Q: The target is ribosomal protein L7Ae from Acidaminococcaceae: MSEKDVAGALGLAQKAGKISSGDLGVKDALSGGKAKLLVIAADASPNTVKELKFLAEKASVPVISCMKRTELGLCIGKAPRAAVAVMDNGFAGLIMKKWNM

The starting antibody Fv is: VH: EVQLQESGPSLVKPSQTLSLTCSVTGDSITSFRWSWIRKFPGNKLEYMGYIDHDGDTKYHPSLKSRISITRDTSKNQYYLQLNSVTTEDTATYYCARQNSPYWGQGTSVTVSS VL: DIVLTQSPATLSVTPGDSVSLSCRASQSVLFFLHWYQQKSHESPRLLIKYAMMSVSGIPSRFSGSGSGTDFTLSINSVETEDFGMYFCQQSFGSPSTFGGGTKLEIK

Structure prediction before any mutation:
Amino acid sequence: MSEKDVAGALGLAQKAGKISSGDLGVKDALSGGKAKLLVIAADASPNTVKELKFLAEKASVPVISCMKRTELGLCIGKAPRAAVAVMDNGFAGLIMKKWNM
Amino acid sequence: EVQLQESGPSLVKPSQTLSLTCSVTGDSITSFRWSWIRKFPGNKLEYMGYIDHDGDTKYHPSLKSRISITRDTSKNQYYLQLNSVTTEDTATYYCARQNSPYWGQGTSVTVSS
Amino acid sequence: DIVLTQSPATLSVTPGDSVSLSCRASQSVLFFLHWYQQKSHESPRLLIKYAMMSVSGIPSRFSGSGSGTDFTLSINSVETEDFGMYFCQQSFGSPSTFGGGTKLEIK
């Protein structure tokens, strides 16, 4: 897996308006059926990970763990983020492909 | 430990309604999606539909006119009703939590005169 | 409906062999492809989810790869308990569908 390639794909998705981030934004994307992939930072707190994995499973959304919070925020031009939701199948597929490499 | 168990008749006559129950323990059916899947003779699997945490359903289009999936949250059970059965509905029926390792053991149903 | 075509229909191997099972989708399902094992008189057992993600309790000799329309389940060094039926399932399209299965049997 290459975190640089995942970060690049997340940056493209953000530029295309297909990323939701921040606690409320991610939860809204999951509950509203817009999220297609959830990316959780490797250093997110255990309580955050547990809550978000539960919500993602409830919505049938795959979850990957990648990057630290600071890196995850940086790749989308934001402050540190515990998680981001990808709201487009095309970008979700690209990110998953990069993650699997 | 999540466990699912199917129950219902093993023999149903053509034109009747097949009714099955899935009893769930170790998890609440008001979370996740809960599915019915069947396996025909010859090892063909068919995803019949699901009921989600809000009680909303989605059905296989070929079954839509005769399938109903319902639940009783106080009993932590969900149900399959399949109307107007024919011998082509003979199969092993499974209940399962969607996209998870949790499946019932299956119940064999024969539709015959 | 999205058709999943599994090949070969039957695969005869000796324990210790490494094998690959194919699942091809009639249209892209991205990574929404899951693999199951089913032994005689048992329920299906989820092996791999979302094309390549491991499932807790599943031996590491099982791995998945692919995306879009072409998917592979690999079993490194088949063990005697691995013989049985293998199915792929897609959850991208509506309705969800299963492949026709591959029977893994002892040579």
């Amino acid at each position: 897996m290459s975190e640089k390639d995942v970060a690049g794909a997340l940056g493209l998705a953000q530029k295309a308006g297909k990323i939701s981030s921040g606690d409320l934004g991610v939860k809204d994307a999951l509950s509203g059926g817009k999220a297609k992939l959830l990316v959780i930072a490797a250093d997110a707190s255990p309580n955050t990970v547990k809550e978000l994995k539960f919500l993602a499973e409830k919505a049938s959304v795959p979850v990957i763990s990648c990057m630290k919070r600071t890196e995850l925020g940086l790749c989308i031009g934001k402050a540190p983020r515990a998680a981001v939701a990808v709201m487009d199948n095309g970008f979700a597929g690209l990110i998953m492909k990069k993650w699997n490499m | 430990e999540v466990q699912l168990q199917e129950s219902g008749p093993s023999l149903v006559k053509p034109s009747q309604t097949l009714s099955l129950t899935c009893s769930v323990t170790g998890d609440s059916i008001t979370s996740f999606r809960w599915s019915w899947i069947r396996k025909f003779p010859g090892n063909k699997l068919e995803y019949m539909g699901y009921i989600d945490h809000d009680g909303d359903t989605k059905y296989h289009p070929s079954l839509k006119s005769r399938i109903s999936i319902t639940r009783d949250t106080s009993k932590n059970q969900y149900y399959l009703q399949l109307n107007s059965v024919t011998t082509e509905d003979t199969a092993t029926y499974y209940c399962a939590r969607q996209n998870s390792p949790y499946w019932g053991q299956g119940t064999s149903v024969t539709v015959s005169s | 409906d999205i058709v999943l075509t599994q090949s070969p229909a039957t695969l005869s191997v000796t324990p210790g062999d490494s094998v690959s099972l194919s699942c091809r989708a009639s249209q892209s399902v991205l990574f929404f492809l899951h693999w199951y094992q089913q032994k005689s008189h048992e329920s299906p057992r989820l092996l791999i989810k979302y094309a390549m993600m491991s499932v807790s309790g599943i031996p590491s000799r099982f791995s998945g790869s692919g995306s879009g329309t072409d998917f592979t389940l690999s079993i490194n060094s088949v063990e005697t308990e691995d013989f049985g039926m293998y199915f792929c399932q897609q959850s991208f399209g509506s309705p969800s569908t299963f492949g026709g299965g591959t029977k893994l049997e002892i040579k």

A: All structures and binding effects here are model predictions, so experiments might show something different.

Q: Take H: and L: as the heavy and light chains, each numbered sequentially, and unprefixed residues as the target's. Would L:S91T strengthen the binder's grip?

A: No, predicted binding stays roughly where it was. Neither version can be placed reliably on the target, so the starting design remains the template, our best so far.

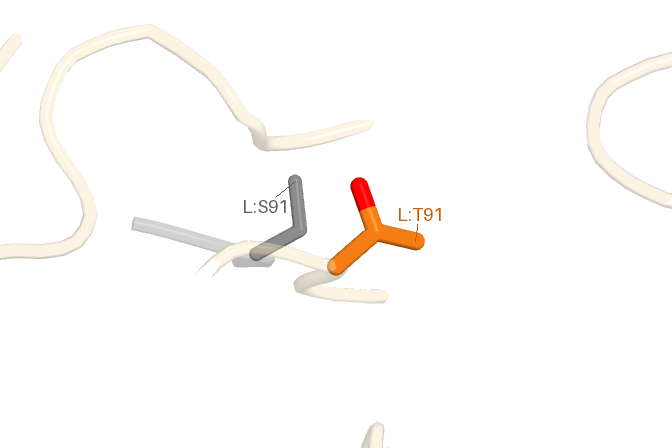
L:S91T has no target residue near enough to draw; close-ups show old side chains gray, new ones orange and target residues blue. These views use one predicted model apiece and draw its polar contacts as dashes; a bond that most other predictions lack is treated as absent in the text.

Q: Evaluate L:F32Y: better binder, worse binder, or equivalent?

A: A far better binder, by prediction. A well-defined complex emerges, with the tyrosine hydrogen-bonding to N89. Tyrosine adds only a hydroxyl to phenylalanine, so that polar group probably anchors the loop. This becomes the template.

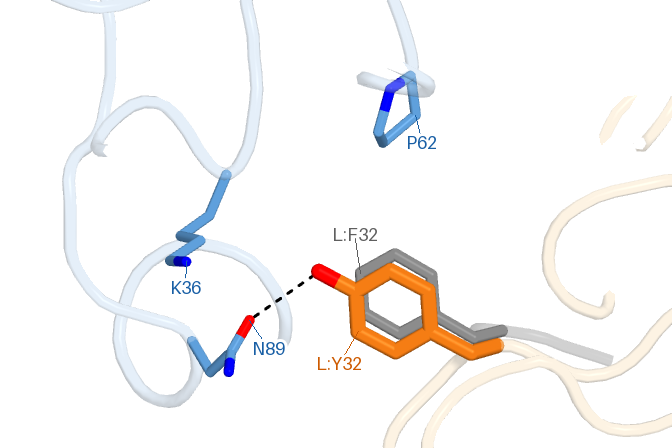
L:F32Y is shown with target K36, P62 and N89.

Q: Tighter or looser binding after H:R33Y + H:Q98S + L:F31M + L:M53L?

A: Far looser in the prediction, with no reliable placement. In the template, H:Q98 hydrogen-bonds to S60, which H:R33 grazes. L:F31 lies against P62, A92, G93 and M96, and L:M53 also meets M96. Disturbing that nonpolar patch may hurt, but no substitution is isolated.

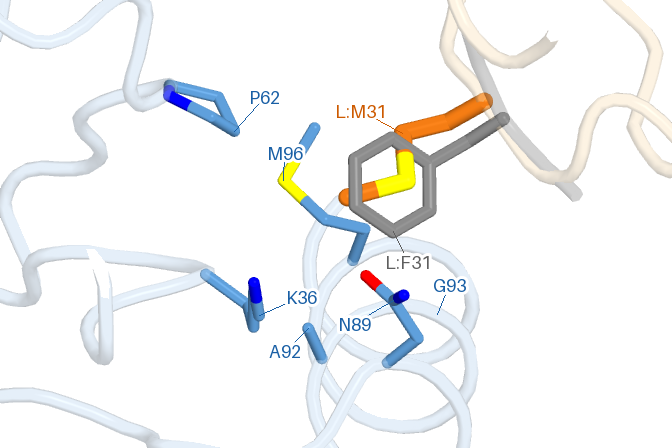
L:F31M is shown with target P62, A92, G93 and M96.

Q: Would H:R97F + L:L30T + L:Y50Q + L:F92L strengthen the grip?

A: No, the predicted grip weakens greatly, and the placement becomes uncertain. Phenylalanine cannot keep H:R97's salt bridge to E57. Also replaced are L:Y50, which hydrogen-bonds to the S60 backbone and rests on P62, and two side chains beside N89. Any of these could contribute.

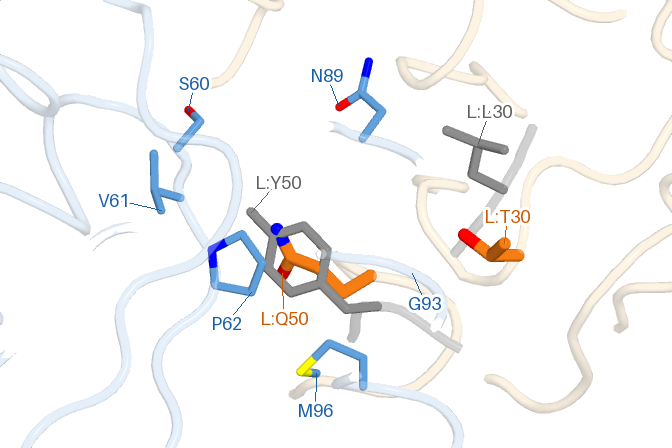
L:Y50Q and L:L30T appear with target S60, P62 and N89.

Q: Is L:Y32D better, worse, or equivalent?

A: Far worse, as computed, with no clear binding arrangement. Aspartate can accept hydrogen bonds, but it is short and charged. The bond to N89 probably depends on tyrosine's reach as well as its polarity.

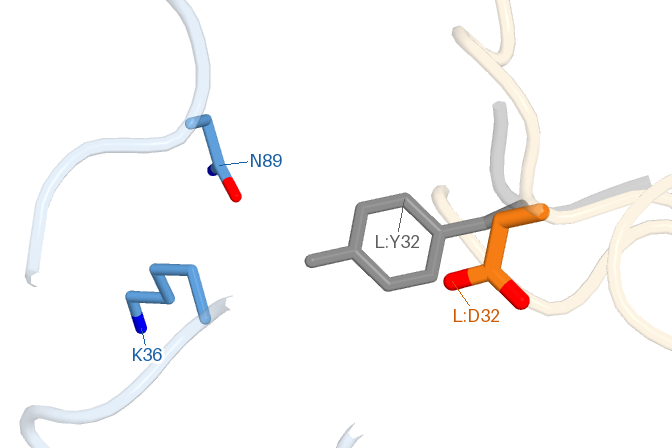
L:Y32D appears with target K36 and N89.

Q: Tighter or looser after L:F31G?

A: Much looser, the predictions say, and the complex is no longer well defined. Glycine removes the ring that covers P62, A92, G93 and M96. This lone substitution suggests that filling the patch is central, though added loop flexibility may also cost something.

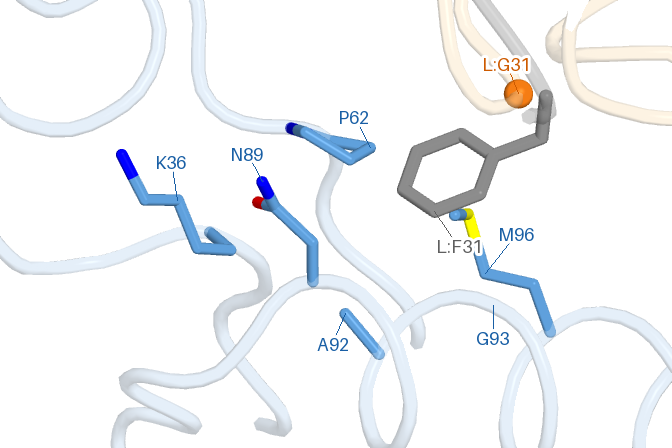
L:F31G appears with target P62, A92, G93 and M96.

Q: Would H:P101D strengthen the grip?

A: No, expected binding is about the same. Neither residue touches the target consistently, which may be why the new charge is tolerated. The template still carries only L:F32Y.

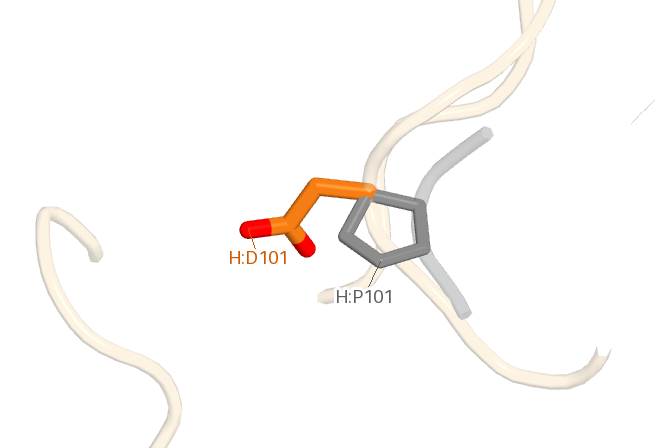
H:P101D is shown with no target residue close enough to draw.

Q: Evaluate H:S31D + H:H53S + L:M52V: better, worse, or equivalent?

A: A better predicted binder, and all three enter the template. H:D31 forms a salt bridge to K58 and leans on F54, which serine only brushes. H:S53 largely gives up histidine's contact with K58, while L:V52 keeps N100 but loses M96. The charge pair is a plausible source of the gain, though it is not tested alone.

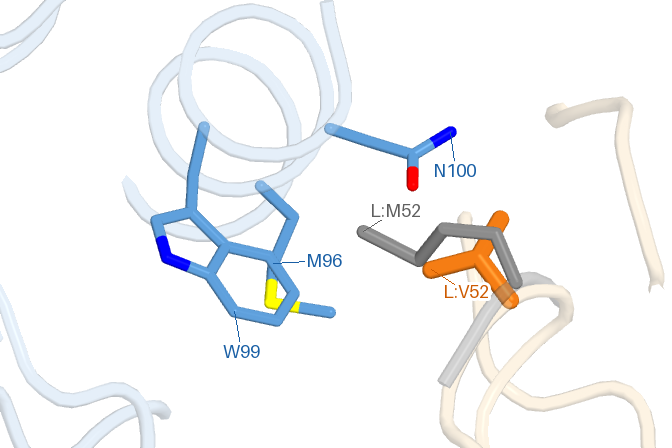
L:M52V is shown with target M96, W99 and N100.

Q: Tighter or looser after L:F31T + L:Y32F + L:F92M?

A: Far looser by prediction, without a dependable placement. L:F92 only skims N89, so the likelier causes are losing the L:F31 ring and the L:Y32 hydroxyl that bonds to N89.

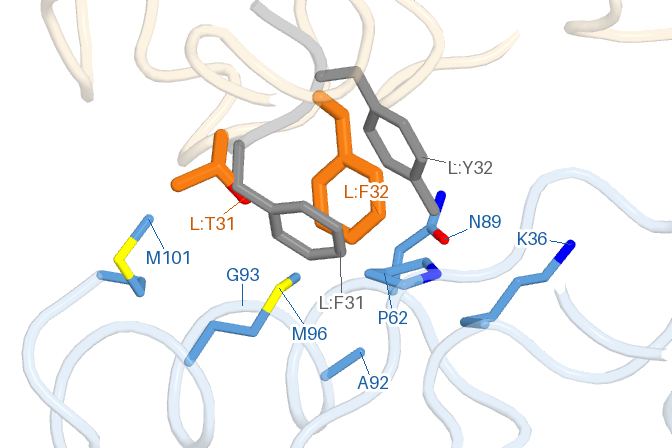
L:F31T and L:Y32F appear with target P62, N89, A92, G93 and M96.

Q: Would H:F32R + L:F31G + L:Y32F + L:Y50I strengthen the grip?

A: No, the modelled grip is far weaker, and no clear complex forms. H:F32's ring against F54, E57 and K58 is gone, as are the tyrosines bonding to N89 and S60. L:F31G is already damaging alone, so the others' share is unknown.

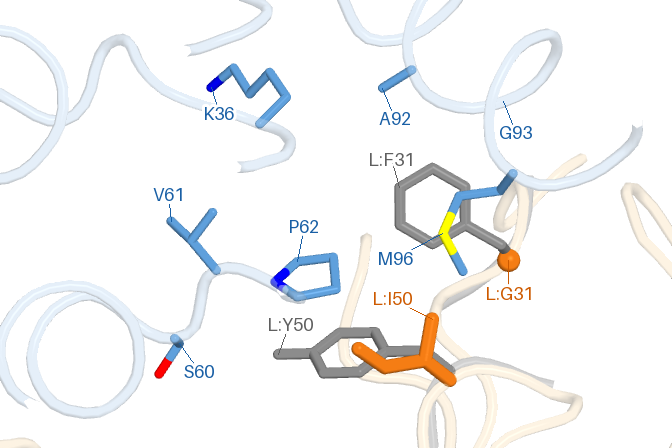
L:F31G and L:Y50I are overlaid on the earlier design's pose, with target S60, P62, G93 and M96.

Q: Is H:S53W + H:R97N + L:Y50R better, worse, or equivalent?

A: Predicted to be far worse, with its position unresolved. Neutral asparagine cannot form the E57 salt bridge, arginine replaces the ring beside S60 and P62, and tryptophan may crowd K58. This round cannot separate those effects.

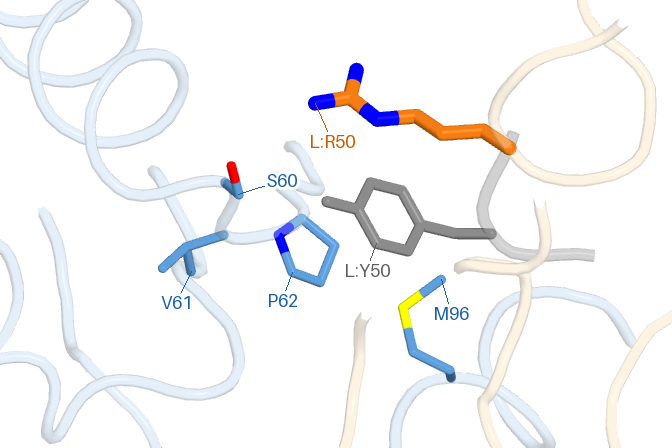
L:Y50R is shown with target S60, V61, P62 and M96.

Q: Tighter or looser after L:L30F?

A: Tighter, as modelled. Leucine contacts N89, whereas phenylalanine reaches G90 too. Glycine leaves the helix backbone exposed, which probably suits a broad, flat ring. The template takes this substitution.

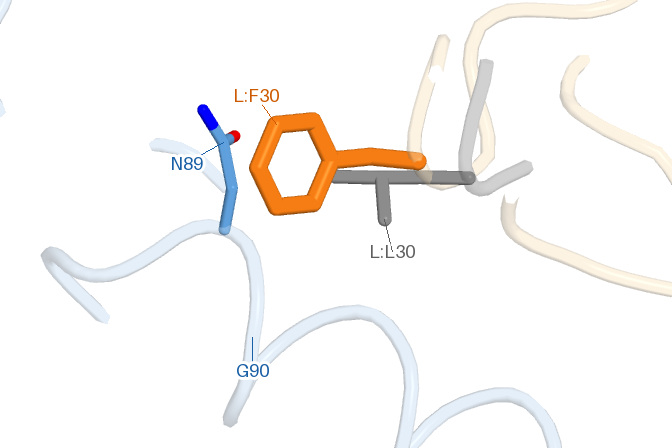
L:L30F is shown with target N89 and G90.

Q: Would H:S53D + H:D56S + L:F31K + L:S94P strengthen the grip?

A: No, predicted binding falls sharply, and the placement is unreliable. H:D56 and L:S94 have no lasting target contact, and H:S53 only grazes K58. Suspicion therefore falls on L:F31K, which brings a charge to the nonpolar patch, though it is not isolated.

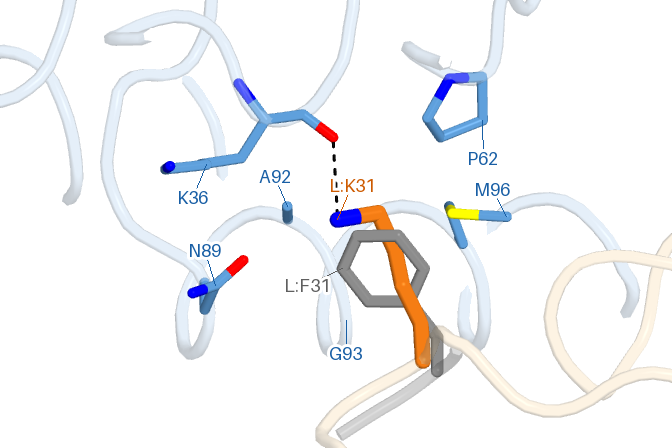
L:F31K appears with target P62, A92, G93 and M96.

Q: Evaluate L:S91T on the current template: better, worse, or equivalent?

A: Equivalent in the prediction. Neither serine nor threonine engages the target steadily. L:F31 picks up contact with N89 without a clear benefit, and the substitution is not kept.

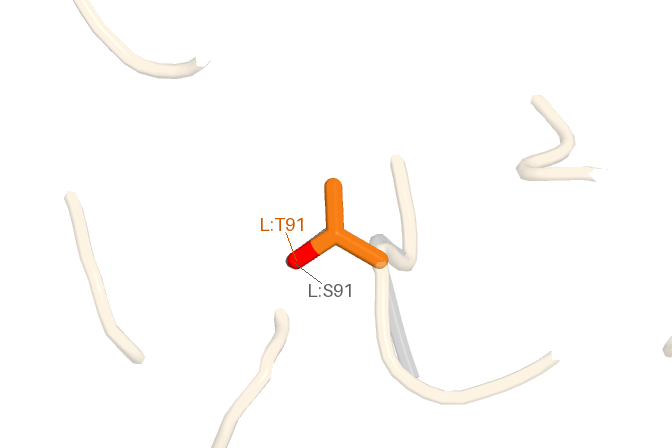
L:S91T is shown with no target residue within drawing range.

Q: Tighter or looser after H:R33K + H:N99P + L:A51T + L:P95I?

A: Tighter, by prediction, and all four join the template. None of the new residues holds a target contact, and H:N99's faint touch on S60 disappears. L:F31 gains N89, but that also happens in the previous round without benefit. The contacts do not explain this improvement.

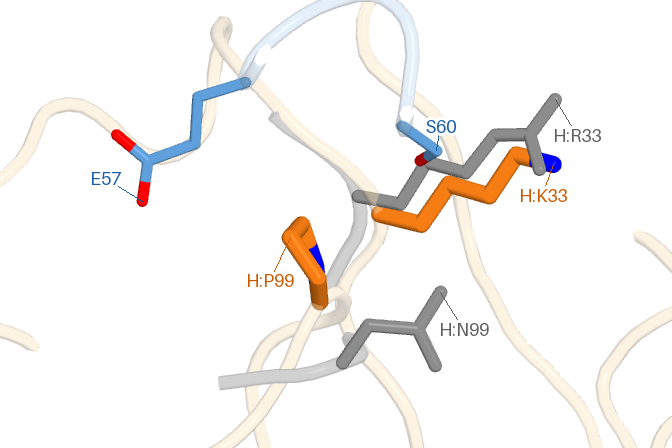
H:N99P and H:R33K appear with target E57 and S60.

Q: Would H:F32L + H:Y102R + L:F30L + L:Y32F strengthen the grip?

A: No, the computed grip is much weaker. The binder shifts, and H:L32 meets target S31 backbone to backbone and touches A59, in place of phenylalanine's contacts with E57 and K58. The hydrogen bond to N89 goes, L:L30 only skims the helix, and the H:D31 and H:R97 salt bridges break.

New bonds from H:D27 to K58 and H:P99 to S60 apparently cannot compensate, and H:K33 ends up near K36, another positive charge.

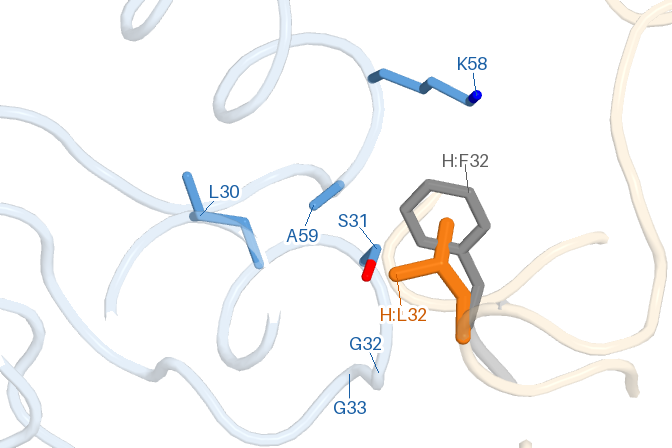
H:F32L is shown with target S31, K58 and A59, with the old binder overlaid on the new pose.

Q: Is H:D31Y + L:Y50H + L:M53F better, worse, or equivalent?

A: A far worse predicted binder. H:Y31 still touches K58 but loses the salt bridge, and L:H50 keeps P62 but loses the S60 hydrogen bond. L:F31 also lets go of N89. L:F53 spreads beyond M96 to P62, I64 and W99, so extra nonpolar contact seems not to make up for the lost polar bonds here.

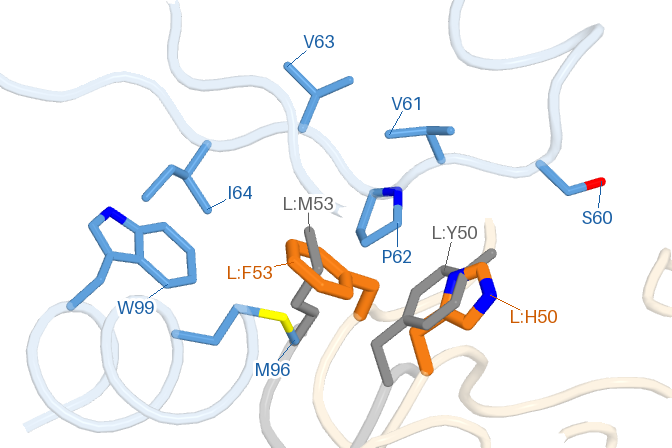
L:M53F and L:Y50H appear with target S60, P62, I64, M96 and W99.

Q: Tighter or looser after H:Y102R + L:Y50S + L:F92N?

A: Far looser, as predicted. L:S50 loses the S60 bond and scarcely reaches P62, suggesting that a hydroxyl needs tyrosine's length there. The other two positions have only marginal contacts, though they may contribute. L:F31 loses N89, and new contacts from H:F32 to F54 and from L:Y32 to P62 and the K36 backbone do not rescue the design.

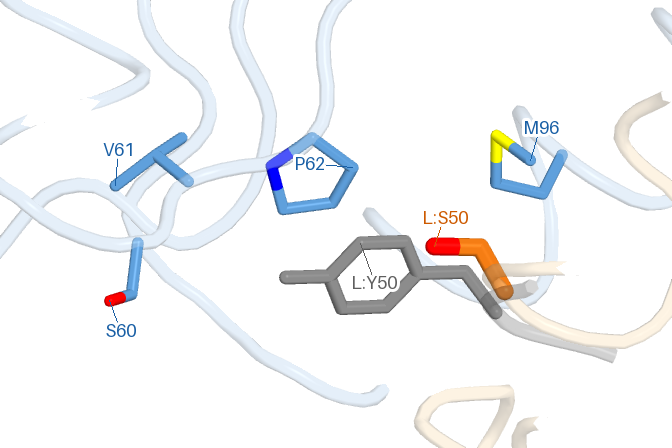
L:Y50S is shown with target S60, V61, P62 and M96.

Q: Which design is best overall?

A: The template carrying H:S31D + H:R33K + H:H53S + H:N99P + L:L30F + L:F32Y + L:A51T + L:M52V + L:P95I. It is predicted to bind far better than the start, with a confidently modelled interface.

Its sequence is: VH: EVQLQESGPSLVKPSQTLSLTCSVTGDSITDFKWSWIRKFPGNKLEYMGYIDSDGDTKYHPSLKSRISITRDTSKNQYYLQLNSVTTEDTATYYCARQPSPYWGQGTSVTVSS VL: DIVLTQSPATLSVTPGDSVSLSCRASQSVFFYLHWYQQKSHESPRLLIKYTVMSVSGIPSRFSGSGSGTDFTLSINSVETEDFGMYFCQQSFGSISTFGGGTKLEIK

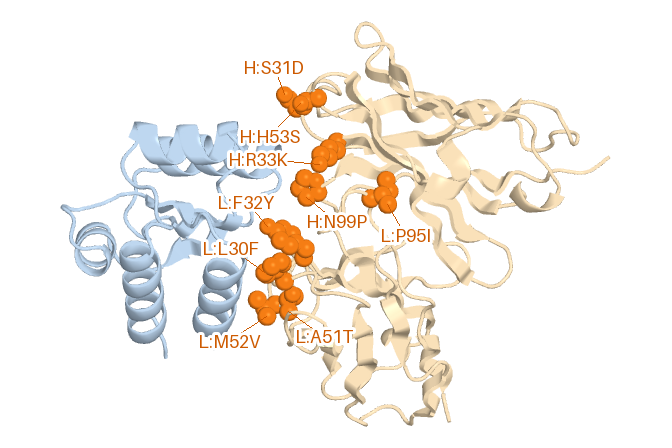
The final complex shows the target pale blue, the binder pale orange, and side chains that differ from the start as orange spheres.

Q: What does this target want from a binder?

A: The predictions favor three neighboring aromatics, each supported by a single substitution: L:F30 over N89 and G90, L:F31 filling the patch of P62, A92, G93 and M96, and L:Y32 hydrogen-bonding to N89.

On the less direct evidence of combined substitutions, they favor L:Y50 reaching the S60 backbone, acidic H:D31 opposite K58, basic H:R97 opposite E57, and the H:F32 ring against both of those target residues. Nonpolar L:V52 and L:M53 complete the interface at N100 and M96.

They argue against shrinking or charging L:F31, shortening L:Y32 or removing its hydroxyl, and trading salt bridges or the S60 hydrogen bond for more bulk.